# Side-chain preferences at a nanobody interface with an EIIB domain

The target is a PTS EIIB type-1 domain-containing protein from Gammaproteobacteria, possibly just one domain of it: MINDKGNLQAKAQKILKALGGIENIVAGKIDNCATRLRIQVKDIEIVNEGLLRRQGALGFIHLQDNQIQVVFFDVHTLAEELRIQAAH

The starting binder is a 118-residue nanobody: QVQLVESGGGLVRPGGSLRLSCAASGSTSSIVAMGWYRQAPGKQRELVARITKRGITIYADSVKGRFTISRDNAKNAVYLQMNSLKPEDTAVYYCNARVNGDEAEDYWGQGTQVTVSS

On the target, the site comprises Lys17, Ala18, Leu19, Glu23, Asn24, Glu45, Ile46, Leu51 and Arg54 in helices, and Gly20, Gly21, Lys42, Asp43 and Asn48 in loops. The nanobody's CDR2 lies against Glu23 and the stretch from Lys42 to Ile46, while CDR3 reaches Lys17, Asn48 and the target's Arg54. Numbering is sequential along each chain and follows no antibody scheme.

All structures and outcomes here are computed, and none has been tested experimentally. Every substitution is in the binder, and each mutant is compared with the template, the best design up to that point.

## The polar contacts of CDR2 and CDR3

Arg98→Ile/Asn100→Gly/Asp102→Gln probably brings a loss in affinity. In the template, these CDR3 residues hydrogen-bond to the target at the Lys17 backbone, the Ile46 backbone and Arg54, respectively. The mutant has no reliable pose. Isoleucine and glycine lack polar side chains, which may contribute, but the three effects cannot be separated.

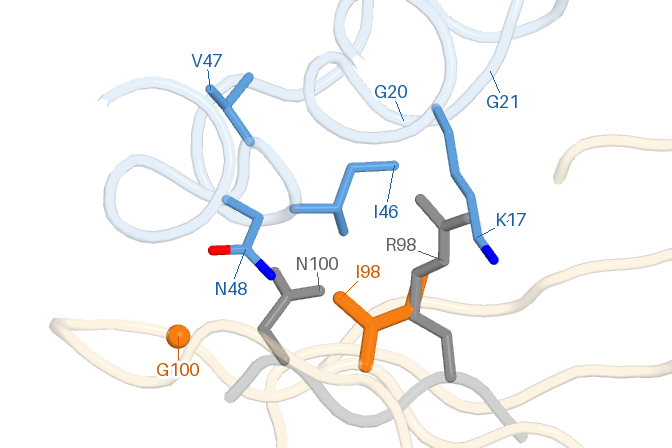
Arg98→Ile and Asn100→Gly near target Lys17, Gly20, Ile46 and Asn48, with old side chains gray, new ones orange and target residues blue. The close-ups each come from a single predicted structure, whose polar contacts are dashed; the text goes by what most predictions agree on, which may be fewer bonds.

Predicted engagement by the Thr52→Asn/Arg54→Glu/Asn100→Gln mutant wanes sharply. In CDR2, Thr52 hydrogen-bonds to target Asp43, and the binder's Arg54 forms a salt bridge with target Glu45. Reversing that charge would set acid against acid, a plausible liability, although the mutant's placement is too uncertain to confirm it.

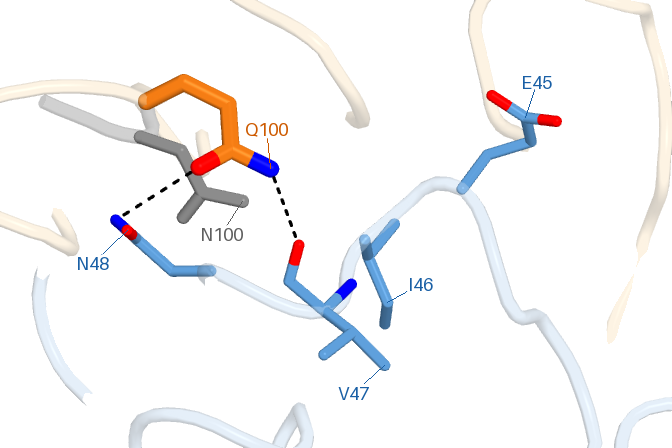
Asn100→Gln beside target Glu45, Ile46 and Asn48.

For Arg50→Asp/Glu103→Tyr/Ala104→Val, the model expects binding to fall. The template pairs CDR2 Arg50 with target Glu23, and CDR3 Glu103 with target Arg54, while Ala104 rests on target Lys17. Neither salt bridge is chemically possible in the mutant, which may be why it cannot be placed with confidence.

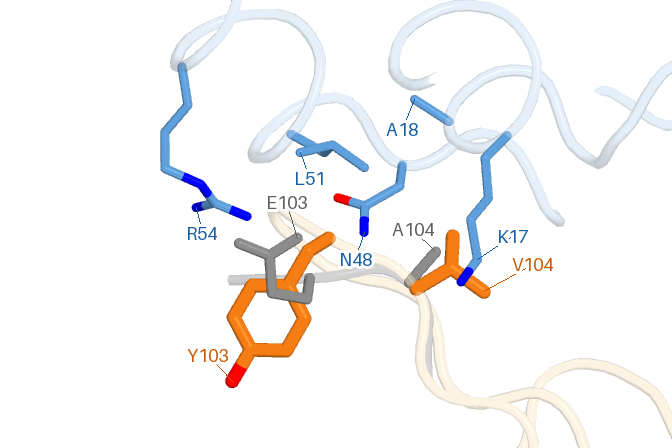
Ala104→Val and Glu103→Tyr, laid onto the template's pose, near target Lys17, Asn48 and Arg54.

The likely result of Ala33→Asn/Asn100→Pro/Glu103→Asn is a large loss in affinity. Ala33 in CDR1 only grazes target Ile46, and asparagine would bring a larger, polar group to that hydrophobic residue. Proline restricts the CDR3 backbone, and Asn103 has no charge to offer target Arg54. Any of these could underlie the poorly defined complex.

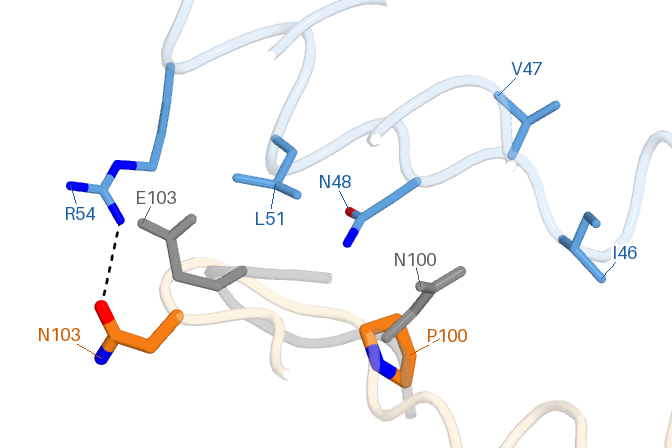
Asn100→Pro and Glu103→Asn near target Ile46, Asn48 and Arg54.

Modelled engagement declines with Asn100→Thr alone. Asn100 hydrogen-bonds to the backbone of target Ile46 and lies against target Asn48, whereas the threonine mutant has no dependable pose. Polarity is evidently insufficient here, and the shorter, β-branched side chain may be unable to reach the same backbone group.

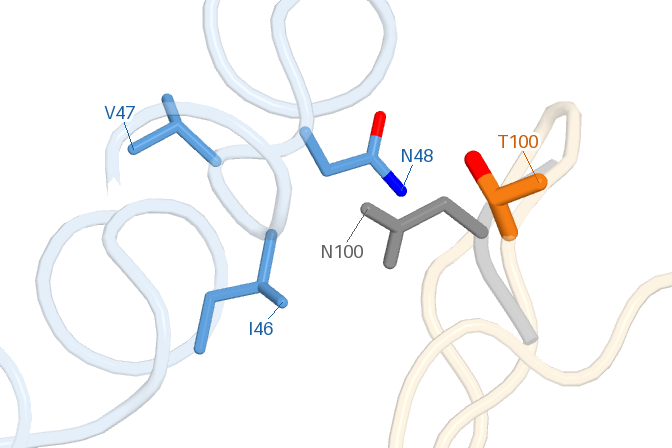
Asn100→Thr beside target Ile46, Val47 and Asn48.

Binding is expected to weaken with Arg54→Lys/Glu103→Gln/Ala104→Ile. Lysine keeps the binder's positive charge opposite target Glu45, but glutamine gives up the salt bridge to target Arg54, and isoleucine adds bulk beside target Lys17. With no trustworthy model of the complex, the responsible change remains unidentified.

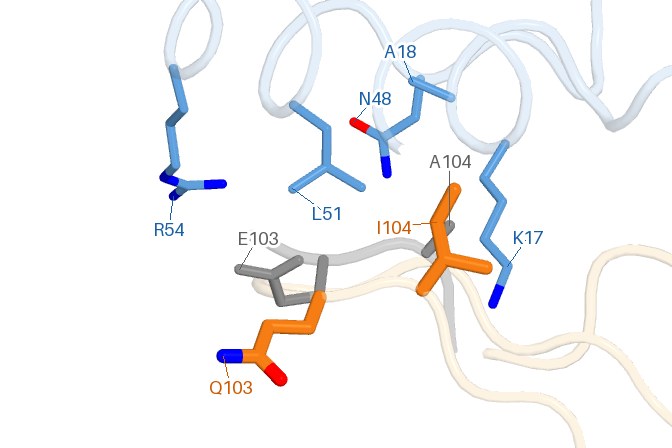
Ala104→Ile and Glu103→Gln near target Lys17, Asn48 and Arg54.

Ile56→Tyr/Asp102→Ser/Glu103→Asn probably lowers affinity. Tyrosine enlarges a CDR2 residue that sits against target Asp43, and the other two substitutions remove both acids from the part of CDR3 facing target Arg54. The new contacts are unresolved, though crowding and the lost salt bridge are both reasonable suspects.

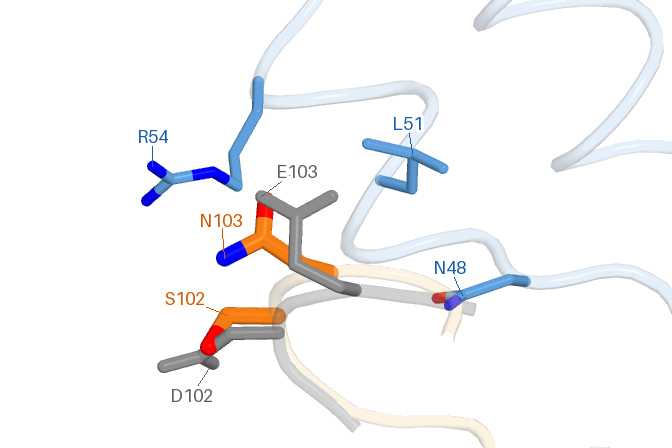
Glu103→Asn and Asp102→Ser near target Asn48, Leu51 and Arg54.

The Asn100→Glu mutant shows reduced engagement in the prediction. Asparagine's amide can donate a hydrogen bond to a backbone carbonyl such as that of target Ile46, which a carboxylate cannot do. This may explain why the single change leaves the binder without a well-defined position.

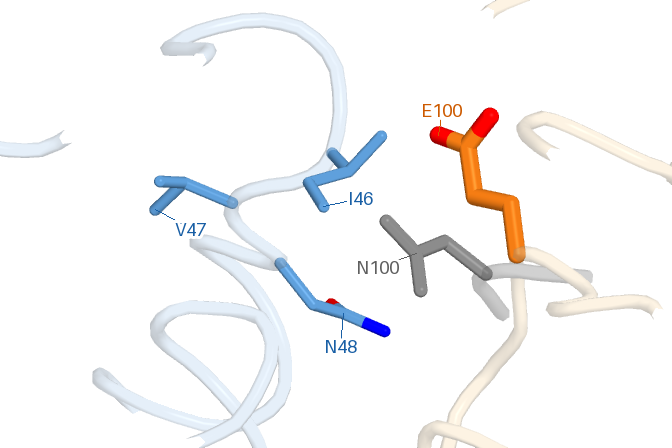
Asn100→Glu beside target Ile46, Val47 and Asn48.

For Ile56→Tyr/Asn100→Gly/Asp102→Trp, the model expects binding to fall steeply. Large rings replace the residues next to target Asp43 and Arg54, while glycine removes the side chain that meets target Ile46 and Asn48. No credible pose emerges, so tryptophan at 102 cannot be judged separately.

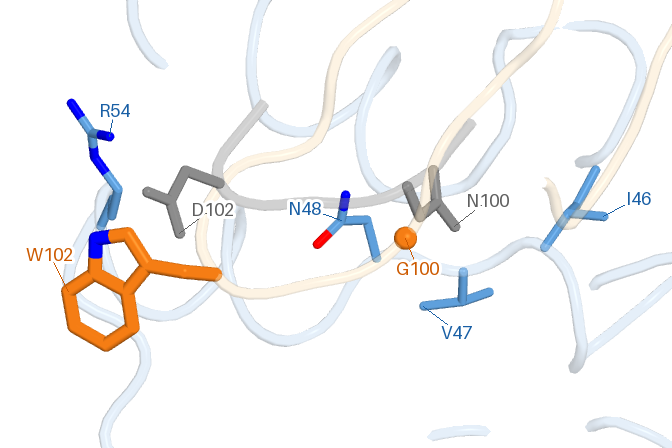
Asp102→Trp and Asn100→Gly near target Ile46, Asn48 and Arg54.

## Around target Arg54, Lys42 and Asp43

Asp102→Tyr probably brings a gain in affinity. Asp102 meets target Arg54 only through a backbone hydrogen bond. Tyrosine preserves that bond and also packs against the arginine, whose long chain and flat guanidinium group suit an aromatic neighbour. The added contact is the likely benefit, and this mutant becomes the template.

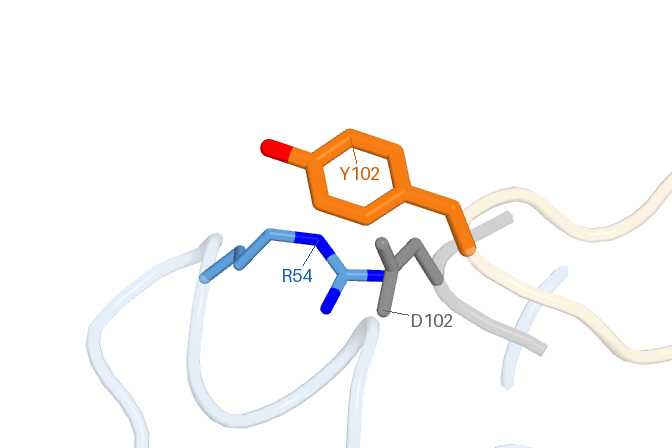
Asp102→Tyr beside target Arg54.

Predicted engagement drops markedly for Ile58→Val/Asn100→Asp/Tyr102→Phe. Valine shortens the CDR2 side chain lying against target Glu23 and Lys42, and phenylalanine removes the hydroxyl at 102. Aspartate, like glutamate earlier, leaves position 100 without a side-chain donor. That parallel is suggestive, but the complex is too uncertain to assign a cause.

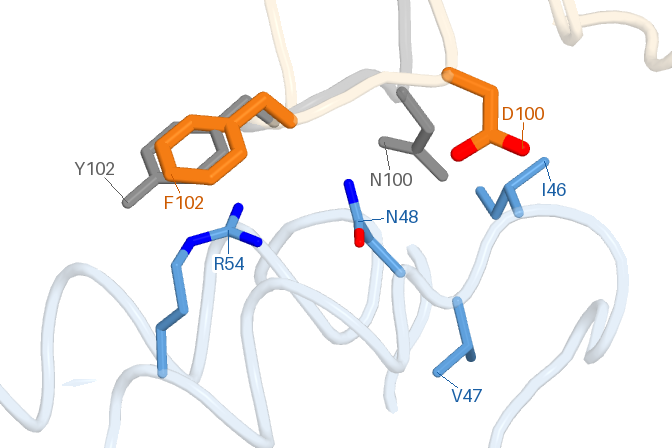
Tyr102→Phe and Asn100→Asp near target Ile46, Asn48 and Arg54.

With Ile56→Val/Ile58→Thr/Glu103→Asp, binding is expected to rise substantially. Val56 touches target Lys42 as well as Asp43. Thr58 trades nonpolar packing for hydrogen bonds to target Lys42 and the Glu23 backbone, and Asp103 restores the salt bridge to target Arg54 that Glu103 lacks in the current template. The binder's own Arg54 also settles against target Asp43. Shorter side chains appear to suit this charged surface, though the credit is shared, and all three are carried forward.

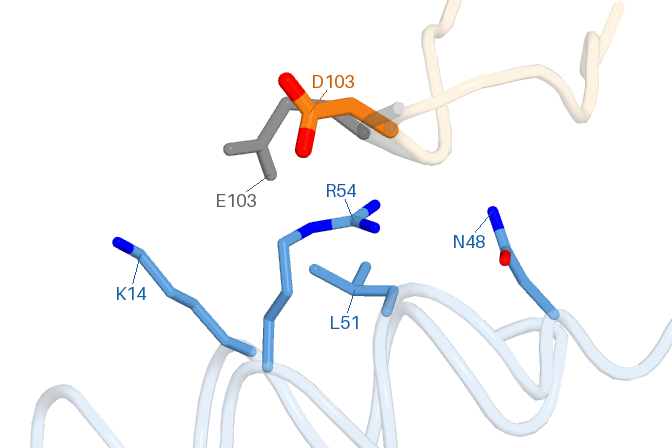
Glu103→Asp among target Lys14, Asn48, Leu51 and Arg54.

## CDR3 along target Lys17, Gly20 and Asn48

Arg98→Leu probably makes no real difference to affinity. Arginine's hydrogen bond to the backbone of target Lys17 gives way to leucine packing on target Lys17 and Gly20, and binder Ala104 loses its backbone bond to Lys17. Nonpolar contact seems to offset the polar losses. The template keeps Arg98.

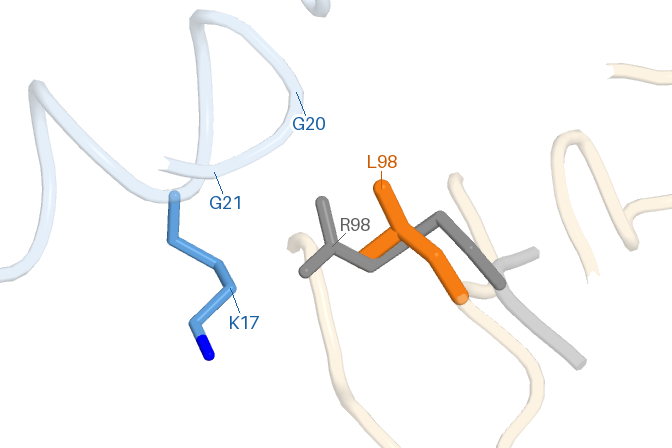
Arg98→Leu beside target Lys17, Gly20 and Gly21.

Computed engagement by the Gly101→Met/Tyr102→Phe/Asp106→Glu mutant is greatly diminished. Met101 and Phe102 retain their predecessors' contacts with target Asn48 and Arg54. Glu106, however, loses the salt bridge to target Lys17 and lies near the like charge of target Glu23. CDR2 also rearranges: Arg50 exchanges its bond to the target Gly20 backbone for a salt bridge with target Asp43, and Thr52 switches from target Asp43 to Glu45. Repulsion and a shifted fit may both contribute.

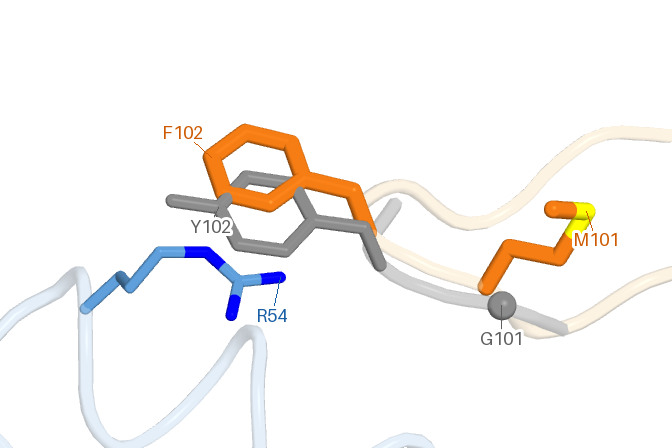
Tyr102→Phe and Gly101→Met near target Arg54.

For Ala104→Val, the model expects binding to hold. Valine stays against target Lys17 and reaches target Asn48, but forfeits the backbone hydrogen bond to Lys17. Meanwhile binder Arg98 moves its bond from the target backbone at Lys17 to Gly20. These exchanges appear to cancel, and alanine is retained.

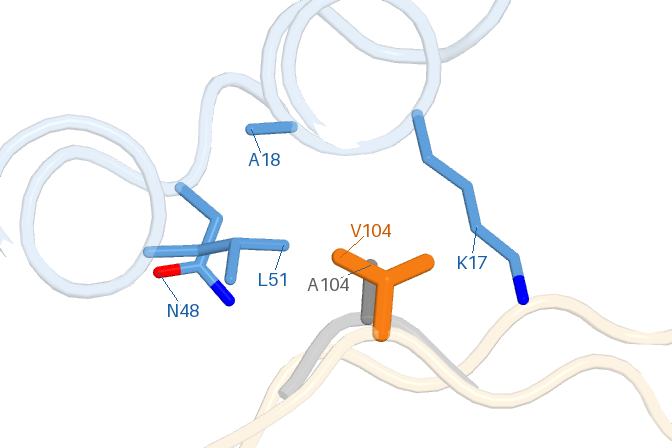
Ala104→Val near target Lys17, Ala18, Asn48 and Leu51.

A gain in affinity is the probable result of Ser30→Gly/Arg98→Leu/Asn100→Tyr. Position 30 in CDR1 has no stable target contact before or after, and Leu98 lies on target Gly20. Tyr100 keeps the bond to the target Ile46 backbone, adds bonds to the backbone at Lys17, Ala18 and Gly20, and packs against Ala18, Asn48 and Leu51. Binder Lys53 gains contact with target Ile46, while Gly101 and Ala104 lose backbone bonds and the binder's Arg54 loses a salt bridge with target Asp43. Tyrosine's reach is an attractive explanation, but it is not tested alone. All three substitutions enter the template.

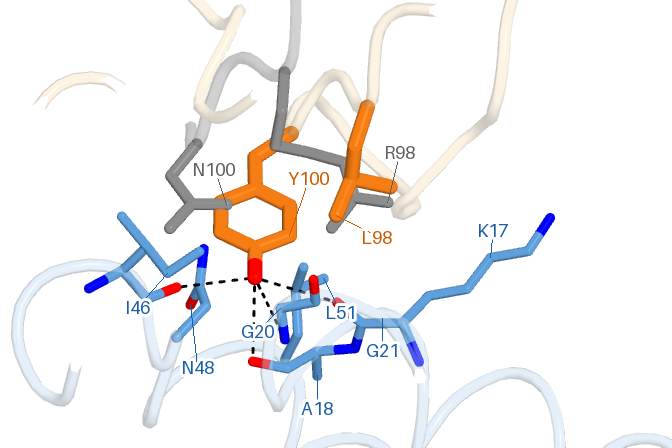
Asn100→Tyr and Arg98→Leu among target Lys17, Ala18, Gly20, Ile46, Asn48 and Leu51.

Predicted engagement persists essentially unchanged with Tyr100→Asn/Tyr102→Asp/Ala104→Thr. Asn100 reverts to its smaller footprint on target Ile46 and Asn48, and Asp102 keeps the backbone bond to target Arg54. Thr104 adds a hydrogen bond to target Asn48, binder Gly101 regains one, and salt bridges join binder Asp103 to target Lys14 and binder Arg54 to target Asp43. This polar network may compensate for the rings, so neither tyrosine appears indispensable. The template stands.

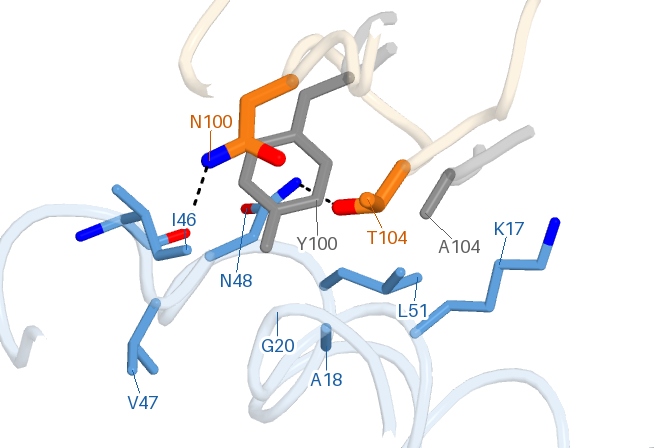
Tyr100→Asn and Ala104→Thr near target Lys17, Ala18, Ile46 and Asn48.

Binding is expected to fall sharply for Arg50→Gly/Tyr100→Ser/Asp106→Glu. Glycine removes the side chain that engages target Glu23 and Gly20, serine is probably too short for tyrosine's contacts, and glutamate lengthens the partner of target Lys17. Several anchors change together, and the model settles on no convincing arrangement.

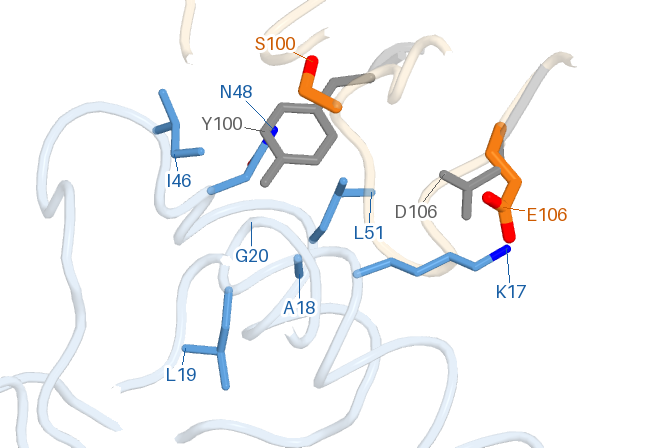
Tyr100→Ser and Asp106→Glu, laid onto the template's pose, near target Lys17, Ala18, Gly20 and Ile46.

Leu98→Ile probably causes a large loss in affinity. Leucine rests on target Gly20, but its isomer yields no reliable complex, and that one contact hardly explains so large an effect. Arginine and leucine are both unbranched at the β-carbon, so isoleucine's branch may disturb the loop or its approach to the target backbone.

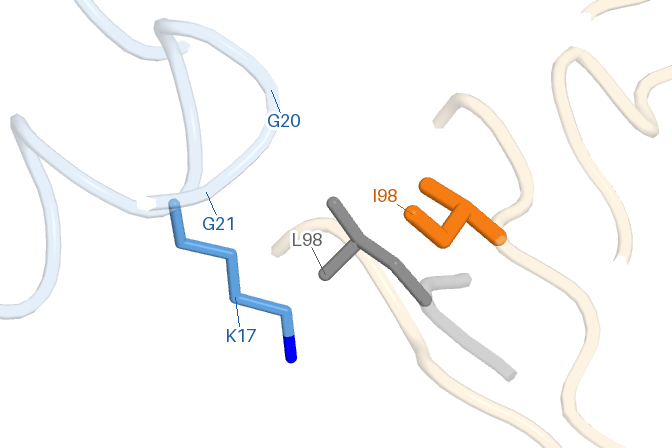
Leu98→Ile beside target Lys17, Gly20 and Gly21.

## What the target asks of a binder

The best design carries Ser30→Gly/Ile56→Val/Ile58→Thr/Arg98→Leu/Asn100→Tyr/Asp102→Tyr/Glu103→Asp. Its interface is modelled with confidence, and its predicted binding is far better than that of the starting nanobody.

Its sequence is: QVQLVESGGGLVRPGGSLRLSCAASGSTSGIVAMGWYRQAPGKQRELVARITKRGVTTYADSVKGRFTISRDNAKNAVYLQMNSLKPEDTAVYYCNALVYGYDAEDYWGQGTQVTVSS

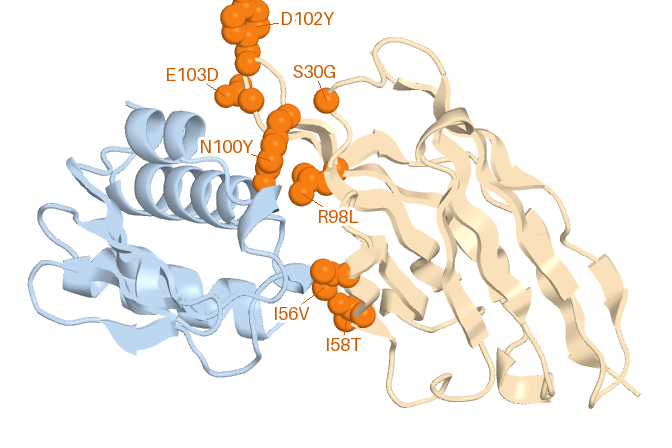
The final complex, with the target pale blue, the binder pale orange and side chains that differ from the start as orange spheres.

The predictions favor complementary charges across the site: binder Arg50 and Arg54 opposite target Glu23 and Glu45, and binder Asp103 and Asp106 opposite target Arg54 and Lys17. Support for these pairs comes from modelled contacts and combined substitutions. Framework Tyr37 and Leu47 also meet target Glu23, and binder Val32, Thr52 and Lys53 cover target Ile46. Near target Lys42, the preferred combination is a compact valine at 56 with a hydrogen-bonding threonine at 58.

In CDR3, the predictions favor a side chain at 100 that can reach the target backbone and donate a hydrogen bond, as tyrosine and asparagine do. Position 98 accepts leucine or arginine. At 102, tyrosine improves predicted binding when introduced alone, although aspartate serves in another context, and 104 tolerates small residues such as alanine, valine or threonine.

The clearest choices to avoid are isoleucine at 98 and threonine or glutamate at 100, each predicted to weaken binding on its own. On less direct evidence, the predictions also disfavor glutamate at 106, tyrosine at 56, and removing or reversing the charges that form the salt bridges.